# A minibinder at the sheet edge of a halobacterial amidase

A glycine lies partway along an exposed strand of nicotinamide-nucleotide amidase from Halobacteria, offering a partner bare backbone with no side chain. That strand, the neighboring helices and the loops between them form the site for a 64-residue minibinder. Nothing here has been assayed: the structures and all effects on binding are a model's predictions.

Target sequence: MSEETDPAVAVGELLTERGETLAVAESLTGGLVGSRVTDVPGASAYFDRGYVTYAYDAKRELLGVSRETLDDHGAVAGPTAREMAERARDHADTTWGLSTTGVAGPGGGTDEKPVGLVYIGVAYAAPWDTGGSFSRSVRAELSGDRDAIKGASAERALDELVRTIREVEDADRNVDGEGHSDSNENRDGNENRGSNENRDGNENRDGNENRGSNENRGSGS

Starting binder: SLLERLLSFLEFNMGYDPANLRPVSDEPNRVEVDYTNPEDGDVFRFVLVRTPSGSPLLYIERRR

A model of the two together, with the target as the first chain:
Amino acid sequence: MSEETDPAVAVGELLTERGETLAVAESLTGGLVGSRVTDVPGASAYFDRGYVTYAYDAKRELLGVSRETLDDHGAVAGPTAREMAERARDHADTTWGLSTTGVAGPGGGTDEKPVGLVYIGVAYAAPWDTGGSFSRSVRAELSGDRDAIKGASAERALDELVRTIREVEDADRNVDGEGHSDSNENRDGNENRGSNENRDGNENRDGNENRGSNENRGSGS
Amino acid sequence: SLLERLLSFLEFNMGYDPANLRPVSDEPNRVEVDYTNPEDGDVFRFVLVRTPSGSPLLYIERRR
Repeated sequence: MSEETDPAVAVGELLTERGETLAVAESLTGGLVGSRVTDVPGASAYFDRGYVTYAYDAKRELLGVSRETLDDHGAVAGPTAREMAERARDHADTTWGLSTTGVAGPGGGTDEKPVGLVYIGVAYAAPWDTGGSFSRSVRAELSGDRDAIKGASAERALDELVRTIREVEDADRNVDGEGHSDSNENRDGNENRGSNENRDGNENRDGNENRGSNENRGSGS
Repeated sequence: SLLERLLSFLEFNMGYDPANLRPVSDEPNRVEVDYTNPEDGDVFRFVLVRTPSGSPLLYIERRR
């Protein structure tokens, strides 16, 4: 079926239902995330602000991305994307921040950061005093010309926001559902952790990152 | 001009219909254009600012 919801529409439905708000910081996408969002009727109820910042000094001066992050990692990096999302959220005092940074091409790529490399940042402000606030980034390598990379980046950013909002919703529901006997032995109080055991919306390959690498390897060398 | 740059950017880069764009202010280092969504009347203000370093910044704010 081709009735899959436009992610911009899905964002609007989720944020309206939750009474939450969004700010966006865009680099490579050049305003396309904001355009997709403002095209949805009713978006003024939840979309507070967008920032389109190409230049290094604009990221510092307008958004407040730290000089050390930009000097250490550059404009196209996970830490940069996370800070952009956090700063947009904090400047606008919104629940969510969403960011894009990357190399749309045709120039500007390097061997380390090729054309099509994109980072999406998502930042969440949980209710004060809950400790649930976080930010994260997602790395993608996209194909196509400049317009294709910009469009796919905007789509991916909105998809990641939808996924992240739904993860928060699921975590809230599992807290409310705690106490059912669905885990009859080890009662360790981490029922909230179990809500993500399926991990269908991970940002990178989620391959059990903390299970790691088996201590048995005696990795010394 | 800065206003012409913003109007062109909104139409050609962001895909807004110019019939839905209305210039609001035109200062040497700060220009403002309102977009009105024709489906429901939502208004967003686009602000293009030239920073002290000369870099252009674009931001979007909702209006009521």

The binder's fourth strand pairs with the target's backbone at D48, V52 and that glycine, G50. Its first helix lies by target G31 and S35, while its middle strands and loops cover the target from T38 to F47. Each candidate is compared with the baseline, the best design so far.

## The helix contacts and the paired strand

My prediction is that Y16F with S53N weakens binding greatly. Binder F16 still rests against target S35 but lacks the hydroxyl that bonded to target T38. New hydrogen bonds, from binder N53 to target E61 and binder Y35 to target D39, evidently do not compensate. I suspect the missing hydroxyl, though the mutations are not separated.

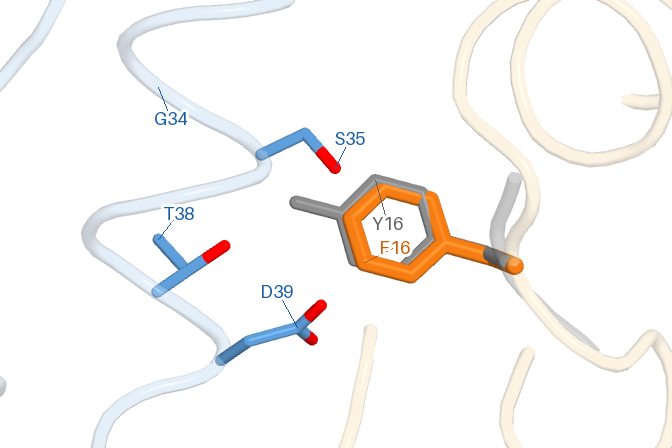
Y16F near target S35 and T38, with the old side chain gray, the new one orange and target residues blue. Each close-up shows one of several predicted models, with close polar atoms joined by dashes; some don't hold up in repeat predictions, and the text doesn't count them.

Set against the baseline, L57S is predicted to underperform badly. This fourth-strand position touches target L62 either way, but a small polar serine probably makes a poor substitute for leucine against a hydrophobic neighbor. Farther off, binder D42 loses its hydrogen bond to the backbone of target G42.

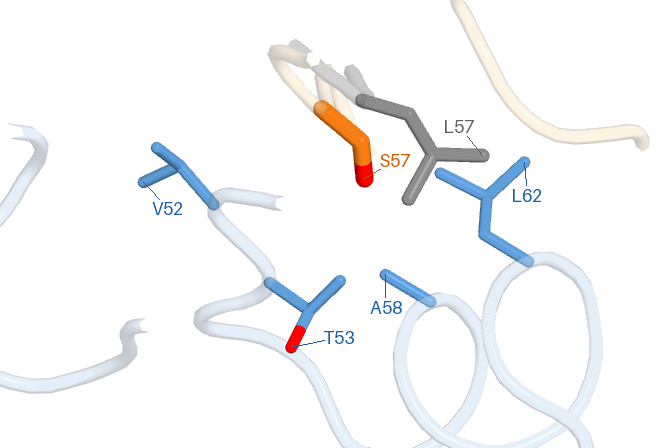
L57S with target V52, A58 and L62.

Should S53R and R62M be made, recognition of the target is expected to deteriorate. Binder R62, late in the fourth strand, forms a salt bridge and backbone pairing with target D48 and hydrogen-bonds to the backbone of target S44 and A45. Methionine trades all this for contact with target F47, the likelier source of the loss. Binder R53 only grazes target D57.

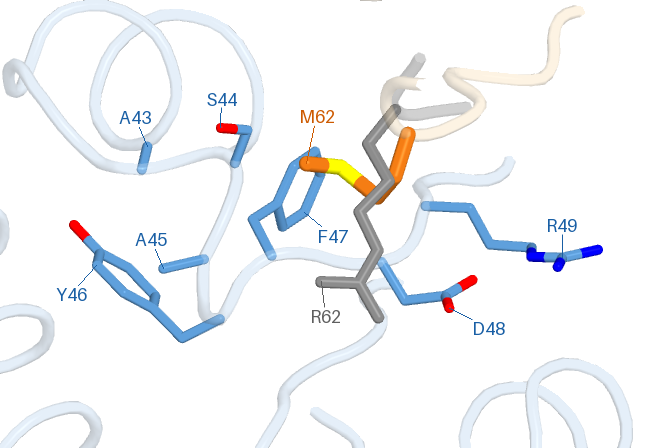
R62M beside the target stretch from A43 to R49.

## The loops and the far end of the strand

Assuming the binder acquires F9H and D40S, the modelled complex is more stable. In the first helix, F9 hardly reaches target G30, whereas histidine hydrogen-bonds to that backbone and both bonds to and leans on target Y54. A ring with polar nitrogens seems suited to this spot. Binder S40 stays against target P41 but gives up the aspartate's bond to target G42. Neither mutation can claim the gain alone, and both enter the baseline.

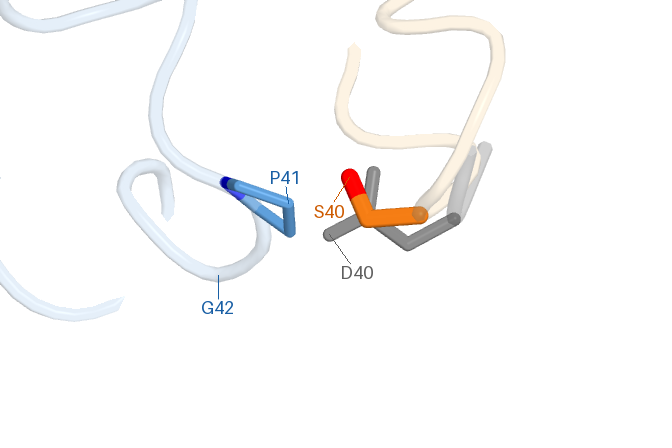
D40S beside target P41 and G42.

I expect Y35R with R62E to weaken binding severely. Binder R35, on the second strand, swaps contact with target T38 for a salt bridge to target D39. Binder E62 abandons the arginine's bonds and brings a negative charge toward target D48. The pose shifts, and binder M14, Y16 and N37 lose hydrogen bonds to target S35 or T38, so the new salt bridge comes with widespread disruption.

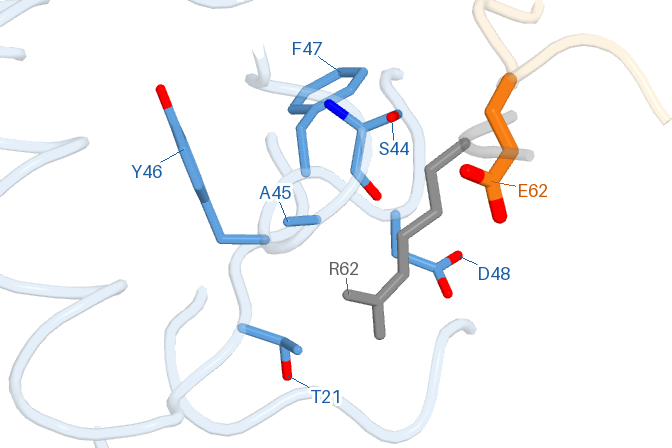
R62E with target S44, A45, F47 and D48.

The L58V candidate falls short of the baseline in predicted binding. Valine keeps both the backbone pairing and the side-chain contact with target V52, while binder H9 no longer leans on target Y54. The shorter side chain may support that corner less well, but the local contacts offer no clear explanation.

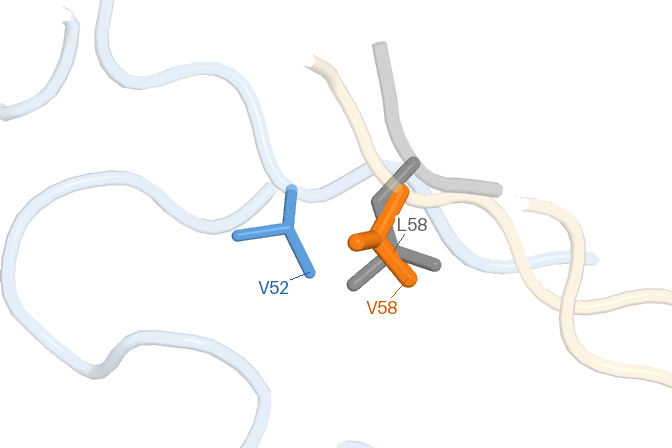
L58V opposite target V52.

Should the binder take on S40I and D42N, predicted recognition deteriorates sharply. Binder D42, on the third strand, hydrogen-bonds to target S44 and the backbone of G42 and A43, as a carboxylate often does at the start of a helix. Asparagine bonds instead to the backbone of target T38 and V40, and binder I40 spreads onto target D39. The pose moves and binder N37 loses its bonds to the target backbone. Either the lost charge or the added bulk could be responsible.

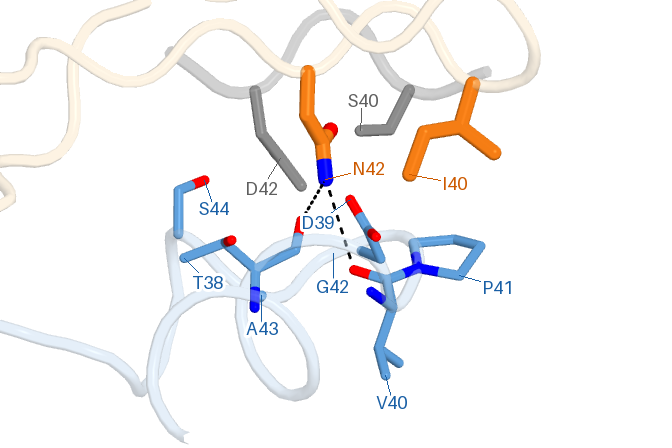
D42N and S40I along the target stretch from T38 to S44.

With D42E and R62S, the complex is computed to be less stable. Binder E42 preserves the aspartate's contacts and adds a bond to the backbone of target S44. Binder S62 still pairs with target D48 and bonds to nearby backbone, but cannot make the salt bridge. That seems the more probable cost.

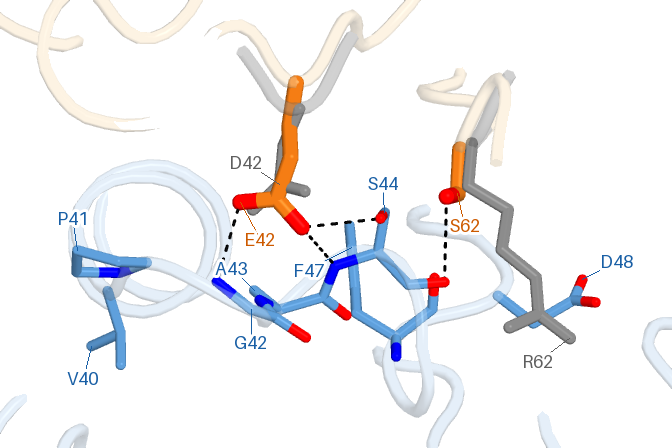
D42E and R62S with target G42, A43, S44, F47 and D48.

My forecast for N13T with R62D is much weaker binding. Position 13, in the binder's helix, only brushes the target around L32 and K150 with either residue. Binder D62 retains backbone pairing with target D48 but loses the salt bridge and the bonds to target S44 and A45. Both candidates with an acid here fare very poorly, consistent with repulsion from target D48, although each carries a second mutation.

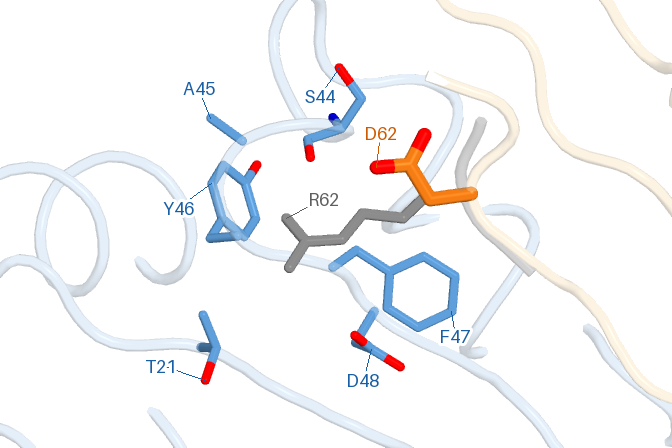
R62D near target S44, A45 and D48.

## The center of the interface

Compared with the baseline, M14S with F44Q comes out far behind in the prediction. In the baseline, binder M14 lies over target G31 and S35, and binder F44 nestles among target T38, A43, S44 and F47. The candidate cannot be placed on the target with confidence, so its contacts are unknown. Making both hydrophobic side chains polar plausibly removes too much buried surface.

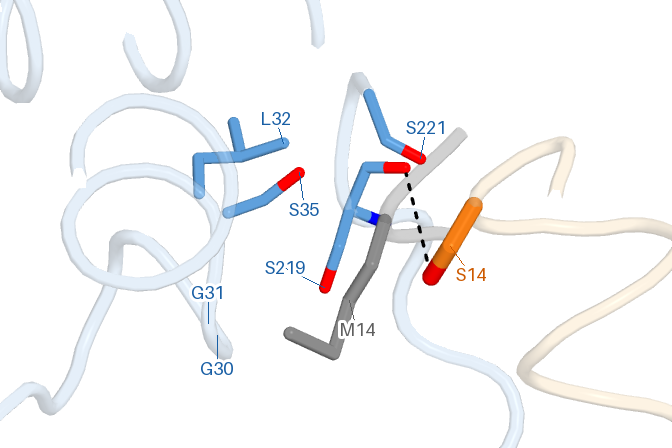
M14S with target G30, G31, L32 and S35.

Should F44I and I60F be introduced, recognition is predicted to decline. Binder I44 keeps only target T38 from the phenylalanine's set of neighbors. Binder F60 remains paired with target G50 and extends to target G34 and F47. One position loses contact as the other gains it, and the balance is unfavorable.

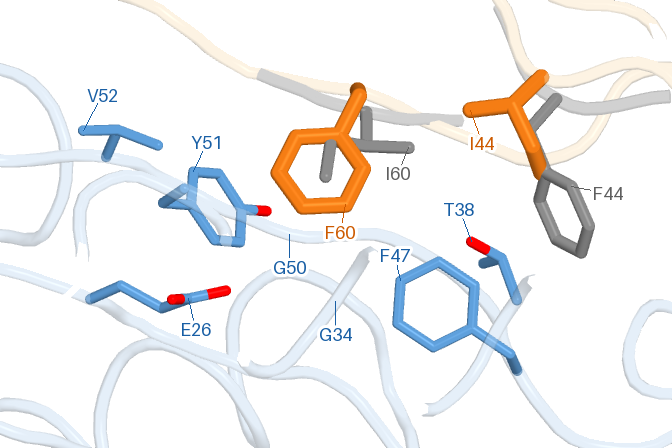
I60F and F44I with target G34, T38, F47 and G50.

Assuming the binder carries I60R and E61P, the modelled complex is far less stable. No reliable binding arrangement emerges. Arginine would put a charge where binder I60 lies against target G50. Proline replaces a residue that scarcely meets target D48 and R49, but its constrained backbone could distort the pairing strand. Either might be enough.

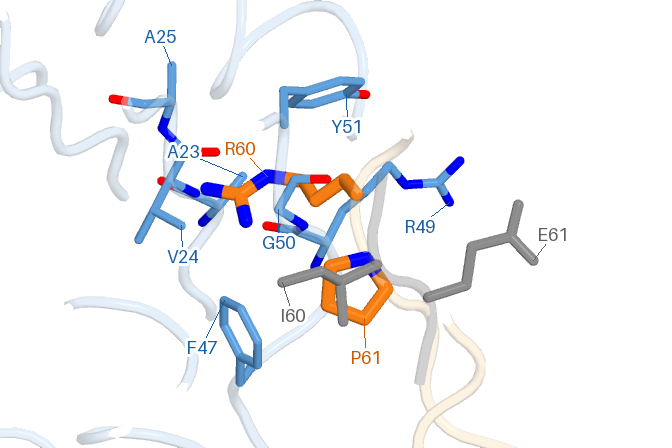
I60R and E61P laid onto the earlier design's pose, near target F47, R49 and G50.

## The rim and the face of the sheet

I predict that N13R with N20D leaves binding about unchanged. Binder R13 comes near the like charges of target R146 and K150, with little apparent penalty, perhaps because a long side chain at the rim can turn toward solvent. Binder loop position 20 makes no lasting target contact before or after. The baseline stays as it is.

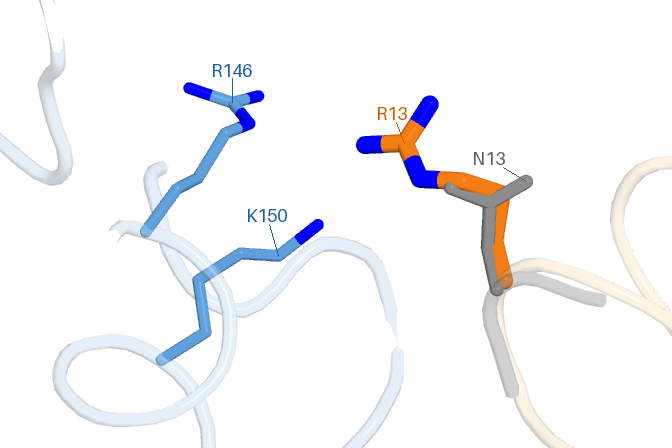
N13R near target R146 and K150.

On its own, I60F is predicted to outperform the baseline. The backbone pairing with target G50 holds, the ring reaches target G34, F47 and R49, and binder E61 settles against R49. The two target glycines presumably leave room that phenylalanine fills better than isoleucine. This also points to F44I as the liability when the two were combined. I60F joins the baseline.

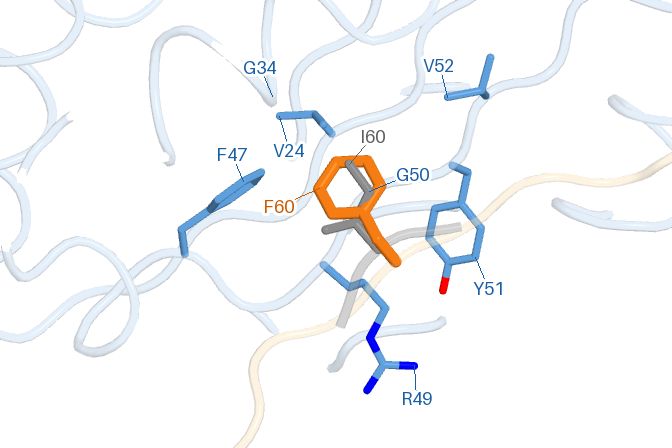
I60F with target G34, F47, R49 and G50.

Should E39M and L58W be added, recognition is expected to worsen considerably. Binder M39 touches target P41 as the glutamate did, and binder W58 keeps leucine's pairing and contact with target V52. Binder E61 exchanges packing for a salt bridge with target R49, and binder Y35 leaves target T38. Tryptophan may be too bulky, but these modest changes do not account for so large a drop.

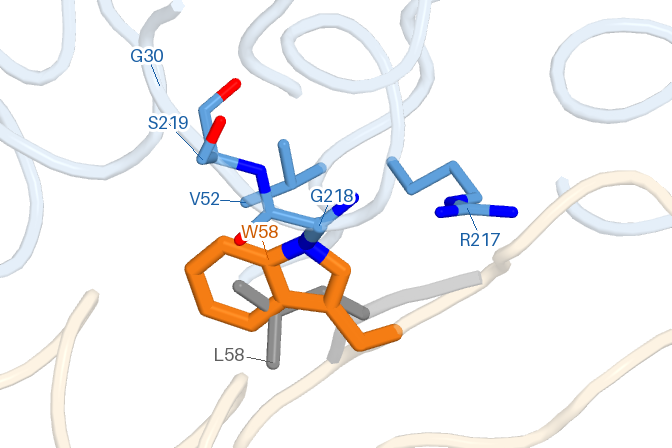
L58W near target G30 and V52, with the old binder laid onto the new pose.

Given F44L and E61W, the computed complex is much less stable. Binder L44, like isoleucine before it, holds target T38 but loses A43, S44 and F47. Binder W61 simply takes over the contact with target R49. Binder M14 also lets go of target S35, and binder Y16 loses its bond to T38. The missing ring at 44 is my main suspect, though tryptophan may contribute.

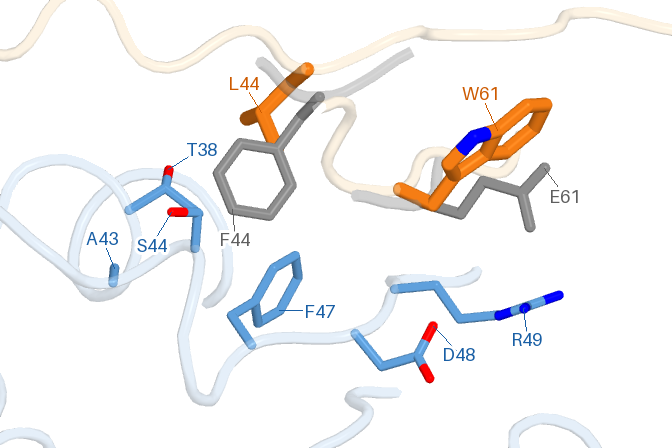
F44L and E61W with target T38, A43, S44, F47 and R49.

My expectation is that L57T with F60S weakens binding. Binder T57 keeps target A58 but no longer reaches L62. Binder S60 maintains the strand pairing and adds a hydrogen bond to the backbone of target G50, yet surrenders all the ring's packing. The extra bond apparently cannot replace the hydrophobic contact lost across the two positions.

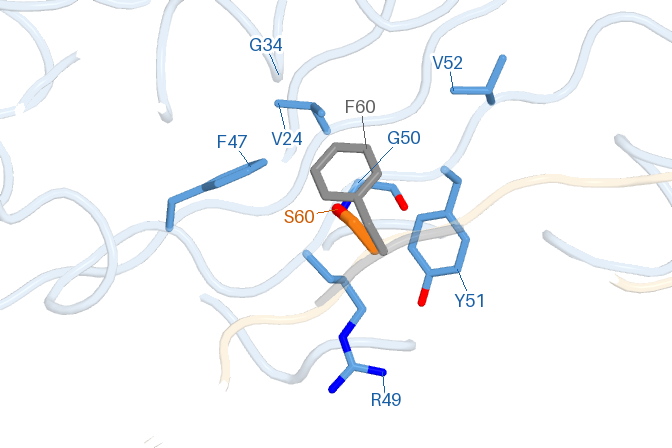
F60S with target G34, F47, R49 and G50.

## What this target wants from a binder

The best design carries F9H, D40S and I60F. It is predicted to bind far better than the starting binder, with a confidently modelled interface.

Final binder: SLLERLLSHLEFNMGYDPANLRPVSDEPNRVEVDYTNPESGDVFRFVLVRTPSGSPLLYFERRR

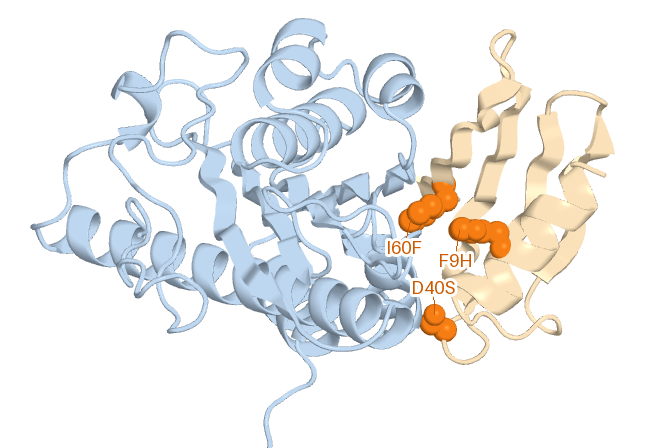
The final complex, with the target pale blue, the binder pale orange and side chains that differ from the start as orange spheres.

The predictions favor a binder strand that pairs through positions 58, 60 and 62 with target V52, G50 and D48. Along it, they favor leucine at 57 against target L62, leucine at 58, and phenylalanine at 60 over the target's glycines; each is supported by a single mutation. A second phenylalanine, at binder 44, covers the patch from target T38 to F47 more fully than isoleucine or leucine.

Around this core, the evidence comes from paired mutations and is less certain. It favors binder R62 facing target D48, a carboxylate at binder 42 for target G42 to S44, and binder M14 and Y16 against target S35 and T38. Binder H9, reaching target G30 and Y54, is favored together with S40. Binder positions 13 and 20 appear more tolerant.

The predictions argue against acids at binder 62, small or polar replacements in the hydrophobic core, and probably proline in the paired strand. A new hydrogen bond or salt bridge seems a poor bargain here when it costs established packing or comes with a shifted pose.